User: How does a small helical binder grip a β-sheet face where hydrophobic patches lie among charged side chains? The target is a polyketide cyclase/dehydrase from Hyphomicrobiales, and the binder has 77 residues.

Target: MTTIVETTRIAERPDALWHEIGRFGAVGEWHPLLDKVESEGEREGCRRTAEAKDGSRQTERLFETDAEQHFYRYGIESTTMPVRDYVAEFKVQDNHDGTSTVVWLAEFQPEADEPKATEAIRDFLRTGLNNLAAVHGK

Starting binder: DAEEIERRAAAVREIMKRLRESPAYRRLFEQAVDASGEDDPDLDLVRVRFDFRLSYEIWDSYSDPEAMAAILALADQ

Predicted structure:
């Protein structure tokens, strides 16, 4: 089991930031490596299909969302990446000073080439969070 | 099967709420902080990861009566 945690600080209140980025389908609006994201909806049980610029694709299922604690949790149903049992959490953490920390956590079982899969996933999460920080100010 | 996923998520939230109010949660969280190996860990980040792992364990155990009974026993300590 491999665990990756990426974070960034954003100068926005958690409720305001969650309103902008907390929808399951919203990842395609802010992640620079994604070409197309389609979502069935925003309720638990809904799927999203994410297609990246490099041609990789994932179908992911939302299994928990909490608008009061500002997180959602999802798992991969199908992927072109060499990983199994991929689960993740996207959370807007309250810093209690008018700012937020966005936490993007992933856990998975890598297949034969773990370092390449791990680095690709880390880069994907980090790139997304870096763009959020650039767009929303620091 | 969206309705079953919604019920499972609701059950996980309820069990997590009970666990957070129990002494077992504090004990397990302190163990997670110690396991980080850092002198001054980011406690908020440790808690995010800890809550995620605990919630996922409950989620994964939802259909296993023996595992669920053990989790509920922890929540009642």
């Amino acid at each position: 089991m491999t665990t990756i945690v990426e974070t960034t600080r954003i100068a926005e209140r958690p409720d305001a930031l969650w309103h902008e980025i907390g929808r399951f389908g919203a990842v395609g609006e802010w992640h620079p490596l994604l070409d197309k994201v389609e979502s069935e909806g925003e309720r638990e049980g809904c799927r999203r299909t994410a297609e990246a610029k490099d041609g990789s694709r994932q179908t992911e299922r939302l299994f928990e969302t909490d608008a009061e604690q500002h997180f959602y949790r999802y798992g991969i149903e199908s992927t072109t990446m060499p990983v199994r049992d991929y689960v993740a959490e996207f959370k807007v953490q309250d810093n209690h000073d008018g700012t937020s920390t966005v936490v993007w956590l992933a856990e998975f079982q890598p297949e034969a080439d773990e370092p390449k899969a791990t680095e690709a996933i880390r880069d994907f999460l980090r790139t997304g969070l870096n763009n959020l920080a650039a767009v929303h100010g620091k | 099967d969206a309705e079953e996923i919604e019920r499972r998520a609701a059950a996980v939230r309820e069990i997590m709420k009970r666990l957070r109010e129990s002494p077992a949660y504090r004990r397990l969280f302190e163990q997670a902080v110690d396991a980080s190996g850092e002198d001054d860990p980011d406690l908020d980040l440790v808690r995010v990861r800890f809550d995620f792992r605990l919630s996922y364990e409950i989620w994964d155990s939802y259909s296993d009566p023996e595992a669920m009974a053990a989790i509920l026993a922890l929540a009642d300590q």

Advisor: It has to cover those patches while accommodating the charges. Binder helix 3 lies across the sheet, and helix 1 reaches the target's loop at Arg43 and Glu44. All structures and binding changes here are computed, and none is confirmed by measurement.

User: What does S55Q do?

Advisor: It is predicted to bind far more weakly. Ser55 on binder helix 3 hydrogen-bonds to target Arg73. The glutamine variant has no reliable pose, so contacts cannot explain the drop.

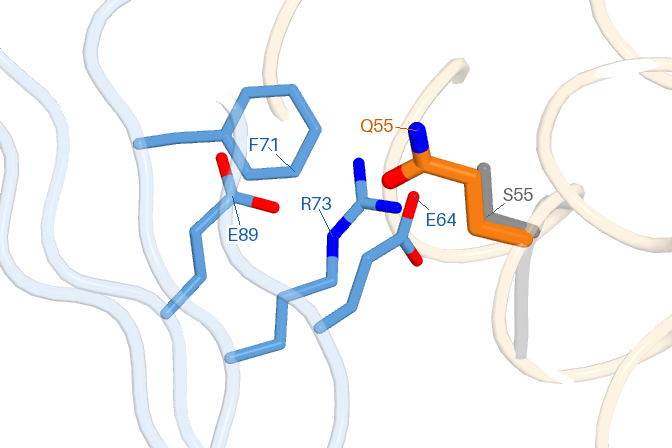
S55Q overlaid on the earlier pose near target Glu64, Arg73 and Glu89, with the old side chain gray, the new one orange and target residues blue. In every panel, a dashed line is a polar contact in that particular model; some don't hold up in repeat predictions, and the text doesn't count them.

User: And L45Q+R53Y+Y56F?

Advisor: This variant badly underperforms in silico. On helix 3, Leu45 lies against target Val5, Thr7 and Val103, Arg53 bonds to Thr3 and Glu107, and Tyr56 covers Phe63 and Val87. No convincing complex forms, and the blame cannot be divided.

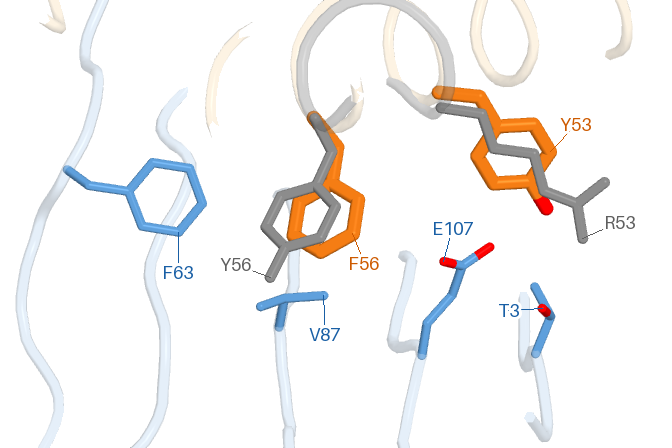
Y56F and R53Y superimposed on the earlier pose, with target Thr3, Phe63, Val87 and Glu107.

User: What about I5V, on helix 1?

Advisor: The modelled interaction gets much weaker. Binder Ile5 rests on target Glu44, Gly45 and Arg61. Valine, one carbon shorter, may fill that spot poorly, though the variant's placement is too uncertain to tell.

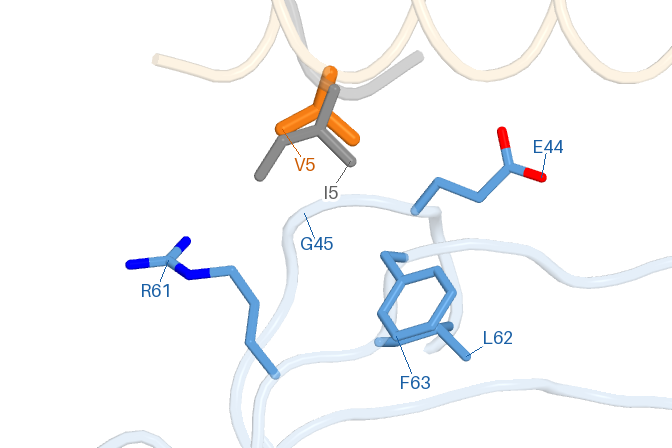
I5V laid onto the earlier pose beside target Glu44, Gly45 and Arg61.

User: How does F52Y fare?

Advisor: It is predicted to be severely damaging. Binder Phe52 sits mid-sheet among target Arg73, Val87, Ala88, Glu89, Leu105 and Glu107. An added hydroxyl may be hard to bury there, but no dependable pose is available to check.

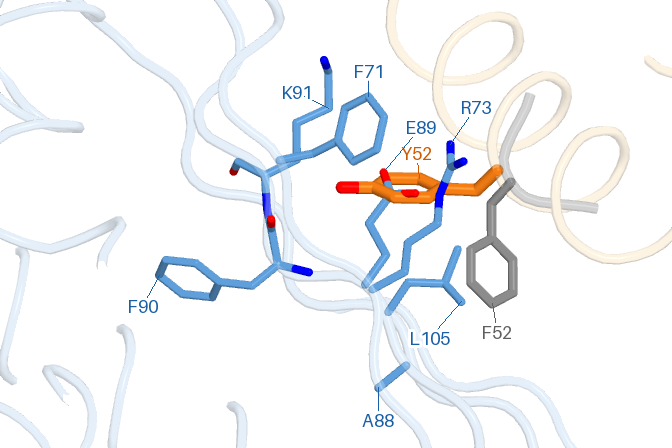
F52Y overlaid on the earlier pose near target Arg73, Glu89 and Leu105.

User: What happens with E6R?

Advisor: It is predicted to bind far more tightly and becomes the running best. On helix 1, Glu6 forms a salt bridge with target Arg43. Arginine instead lies along Arg43 and Glu44 and hydrogen-bonds to the Glu44 backbone. That fit apparently outweighs having two positive charges close together.

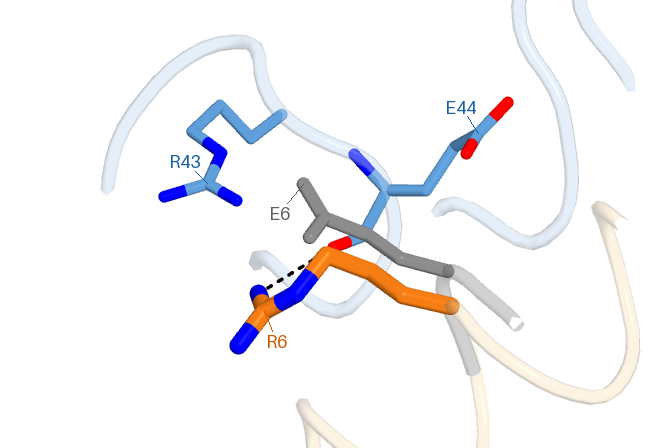
E6R with target Arg43 and Glu44.

User: And R13H+V48K+D51Q on top of that?

Advisor: The combination is predicted to bind much worse, with no trustworthy pose. Binder Arg13 normally pairs with target Glu44 and bonds to the Thr65 backbone, Val48 leans on Lys91, and Asp51 grazes Arg73. A lost salt bridge or lysine facing lysine could each contribute.

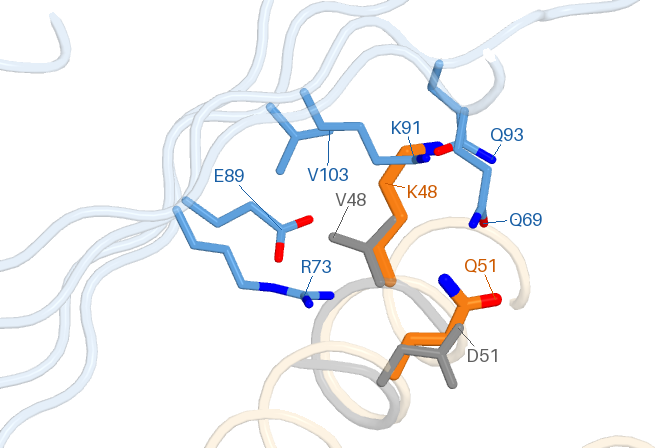
V48K and D51Q superimposed on the earlier pose near target Arg73, Lys91 and Gln93.

User: What about I5H+D44T+L45F?

Advisor: The modelled interaction weakens sharply. In the running best, Ile5 contacts target Gly45 and Arg61, Asp44 brushes Gln93, and Leu45 meets Val103. Rings may fit badly where the two aliphatic side chains sit, but the binder's position is unresolved and no swap is isolated.

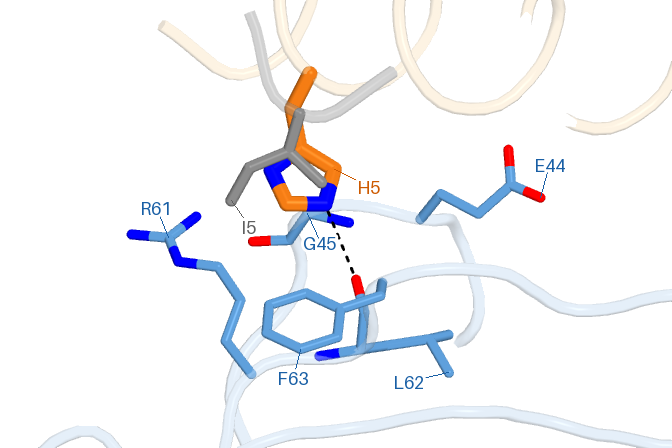
I5H near target Glu44, Gly45 and Arg61.

User: What does R49V do?

Advisor: It outperforms the running best in silico and is carried forward. Arg49 on helix 3 lies over target Val5 and Leu105, whereas valine only skims Val5. Binder Leu45 gains contact with Val5, and Arg53 with Glu107, so removing a long, charged side chain may let its neighbours settle.

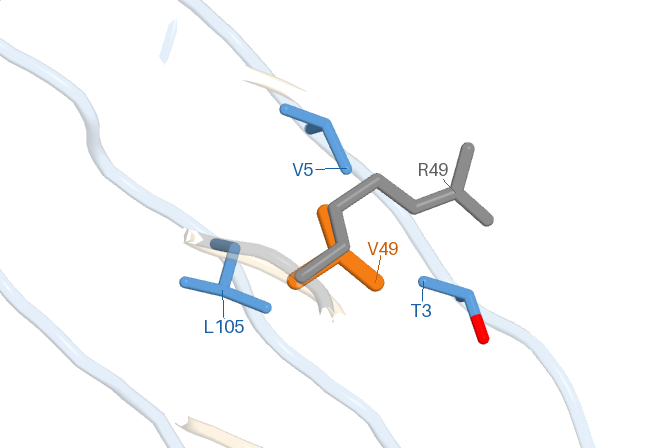
R49V with target Thr3, Val5 and Leu105.

User: And A24G?

Advisor: It is predicted to be tolerated, with no gain, so it is not kept. Neither residue at this helix 2 position makes lasting contact with the target.

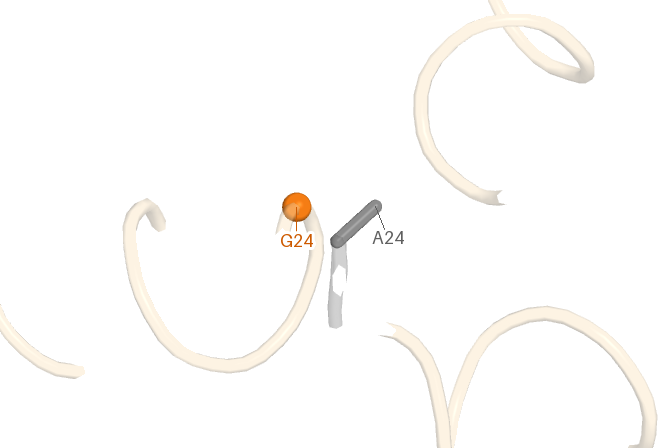
A24G, with no target residue near enough to draw.

User: How about R20M+L45M+S55W?

Advisor: Predicted binding is about the same, and the running best stands. Met20 gives up a glancing contact with target Gln69, while Met45 keeps Thr7 and Val103 but loses Val5. Trp55 trades serine's hydrogen bond to Arg73 for one to Glu64 and spreads over Phe63, Arg73 and Val87. Gains and losses may cancel, and bulk alone seems not to explain the S55Q result.

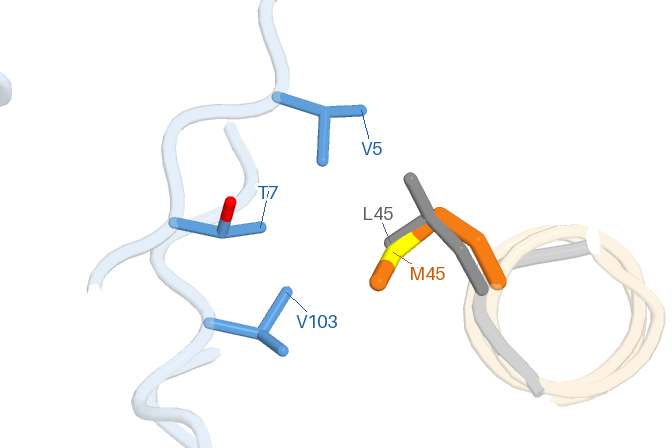
L45M with target Val5, Thr7 and Val103.

User: What comes of V12T+Y56M+W59R?

Advisor: The trio is predicted to be advantageous and becomes the running best. Thr12, like valine, hardly reaches target Glu64, and Arg59 lies on Phe63 as tryptophan does. Met56 keeps tyrosine's contact with Val87 and adds Arg73, while binder Ser55 gains a hydrogen bond to Glu64 and rests against Arg73. Flexible side chains may fit this area more closely, but the credit belongs to the set.

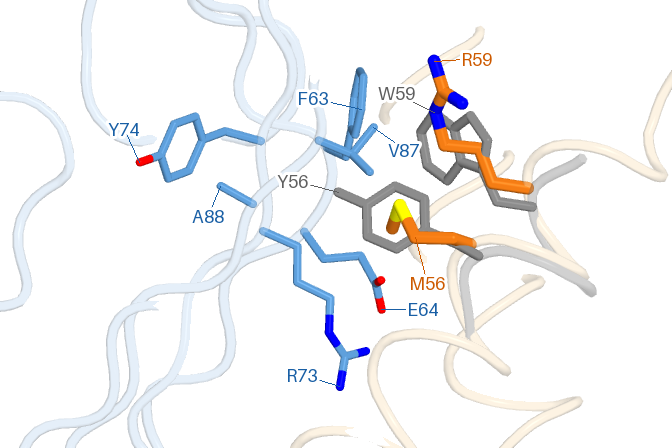
Y56M and W59R near target Phe63, Glu64, Arg73 and Val87.

User: And L45I?

Advisor: The modelled interaction is essentially unchanged, so leucine stays. Isoleucine touches target Val5, Thr7 and Val103 more lightly, and binder Asp44 loses a backbone hydrogen bond to Gln93. This patch seems to allow some slack.

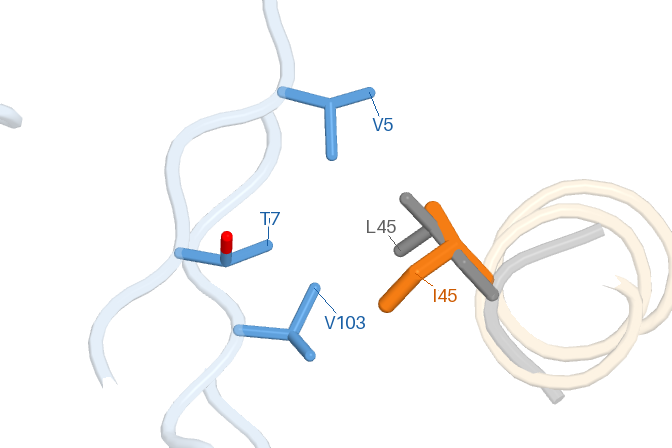
L45I with target Val5, Thr7 and Val103.

User: What about R59L?

Advisor: It performs on a par in silico and is not adopted. Leucine covers target Phe63 just as arginine does, suggesting that the charge is dispensable.

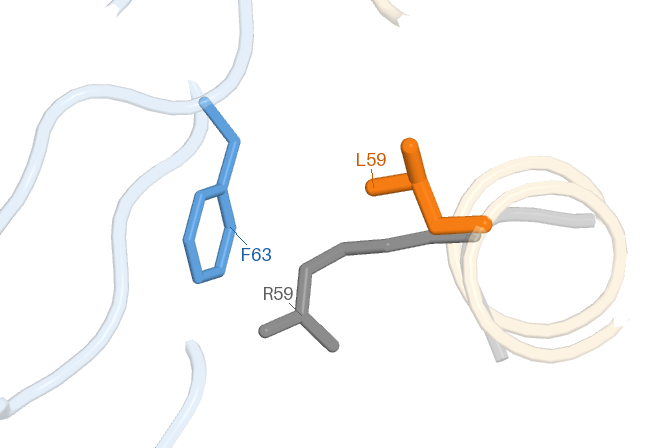
R59L beside target Phe63.

User: And R59Y?

Advisor: It is predicted to bind about equally well, so Arg59 remains. Tyrosine also rests on target Phe63. Binder Ala9 and Arg13 gain contacts with Glu64, perhaps offsetting those that Ser55 and Met56 lose around Glu64 and Arg73.

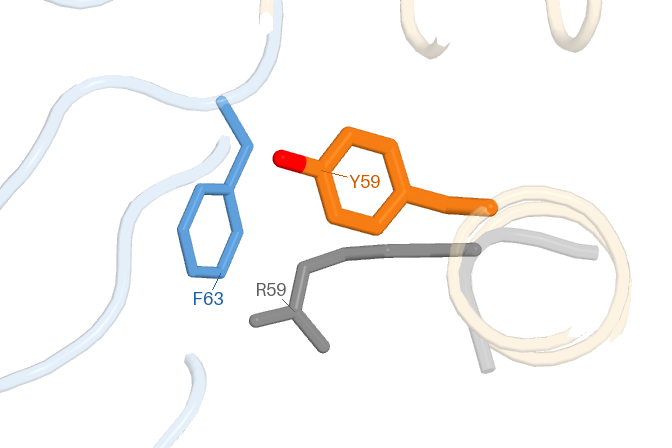
R59Y beside target Phe63.

User: How does D1W+D51E+F52S fare?

Advisor: It is predicted to bind worse. Trp1, at the binder's tip, and Glu51 make only marginal contacts, like the aspartates they replace. Ser52 hydrogen-bonds to target Glu89 and keeps Leu105 but abandons the ring's other partners. That lost coverage is a plausible cause, though it is not isolated.

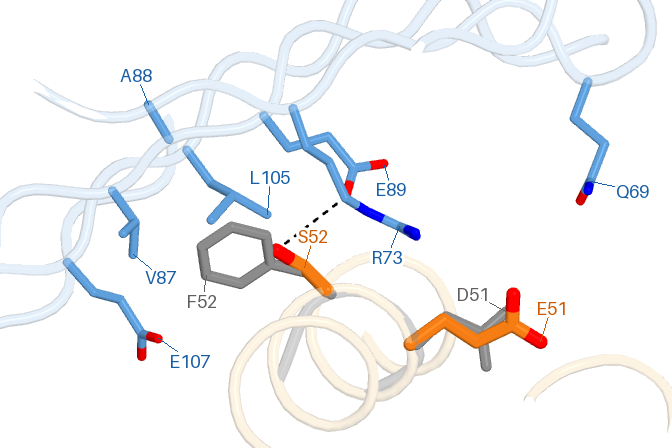
F52S and D51E near target Arg73, Val87, Glu89 and Leu105.

User: What about T12H+F52L+R59F?

Advisor: This one underperforms by a wide margin in silico. His12 gains a hydrogen bond to target Glu64, and Phe59 stays on Phe63. However, Leu52 misses Val87 and Glu107, and binder Arg13 loses its bond to the Thr65 backbone. Since position 59 accepts varied residues, the other two swaps are likelier causes.

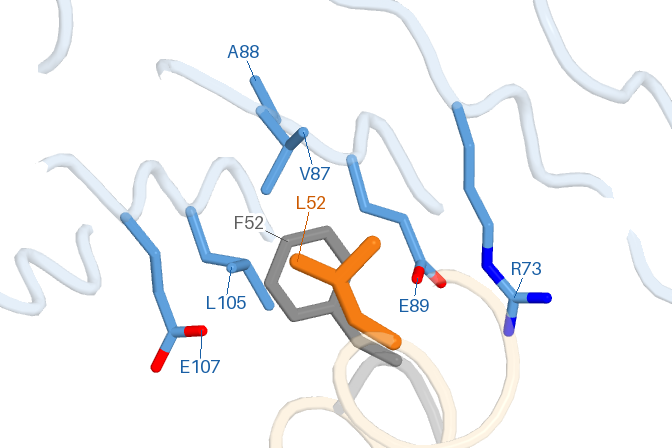
F52L among target Arg73, Val87, Ala88, Glu89, Leu105 and Glu107.

User: And D1N+I5K+R53D?

Advisor: The modelled interaction gets weaker. Asn1 drops a faint contact with target Arg61, and Lys5 loses Glu44 while bringing positive charge near Arg61. Asp53 forfeits arginine's bond to Thr3 and faces Glu107 with a like charge instead of a salt bridge. Either repulsion could contribute.

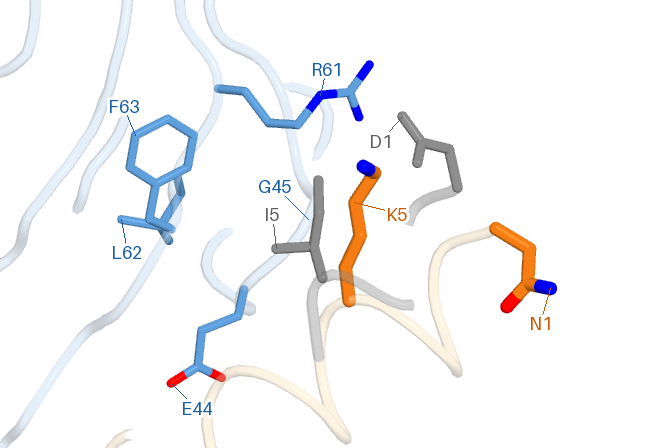
I5K and D1N near target Glu44, Gly45 and Arg61.

User: What does S55G do?

Advisor: It is predicted to be neutral, so serine stays. Glycine loses the side-chain hydrogen bonds to target Glu64 and Arg73, but the backbone of binder Asp51 picks up Arg73, and Ala9 meets Glu64. Serine's bonds therefore look replaceable.

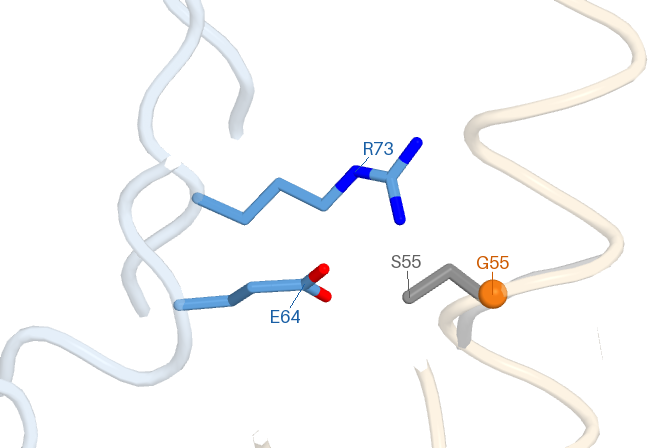
S55G with target Glu64 and Arg73.

User: Which design comes out best overall?

Advisor: The one carrying E6R+V12T+R49V+Y56M+W59R. It is predicted to bind far better than the start, with a confidently modelled interface.

Final binder: DAEEIRRRAAATREIMKRLRESPAYRRLFEQAVDASGEDDPDLDLVRVVFDFRLSMEIRDSYSDPEAMAAILALADQ

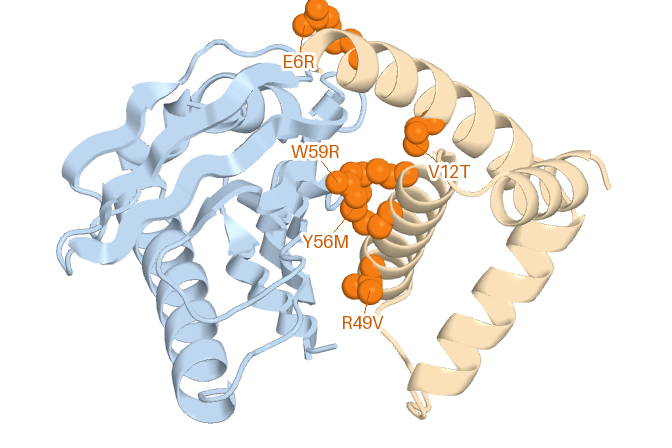
The whole final complex, with the target pale blue, the binder pale orange and the changed side chains as orange spheres.

User: So what does this target want from a binder?

Advisor: On helix 1, the predictions favor Ile5 against target Gly45 and Arg61, and Arg6 along the Arg43–Glu44 loop. Arg13 paired with Glu44 looks worth keeping, though it is only changed in combination.

On helix 3, they favor Phe52 at the centre of the sheet, a flexible or branched hydrophobic residue at 45, and valine over arginine at 49. With less direct evidence, they support Val48 against target Lys91, Arg53 paired with Glu107, and Met56 over Arg73 and Val87. Position 59 accepts varied side chains that cover Phe63, and 55 takes serine, glycine or, in combination, tryptophan.

They argue against valine at 5, tyrosine at 52 and glutamine at 55, and more tentatively against shrinking Phe52 or placing like charges opposite target Arg61, Lys91 or Glu107.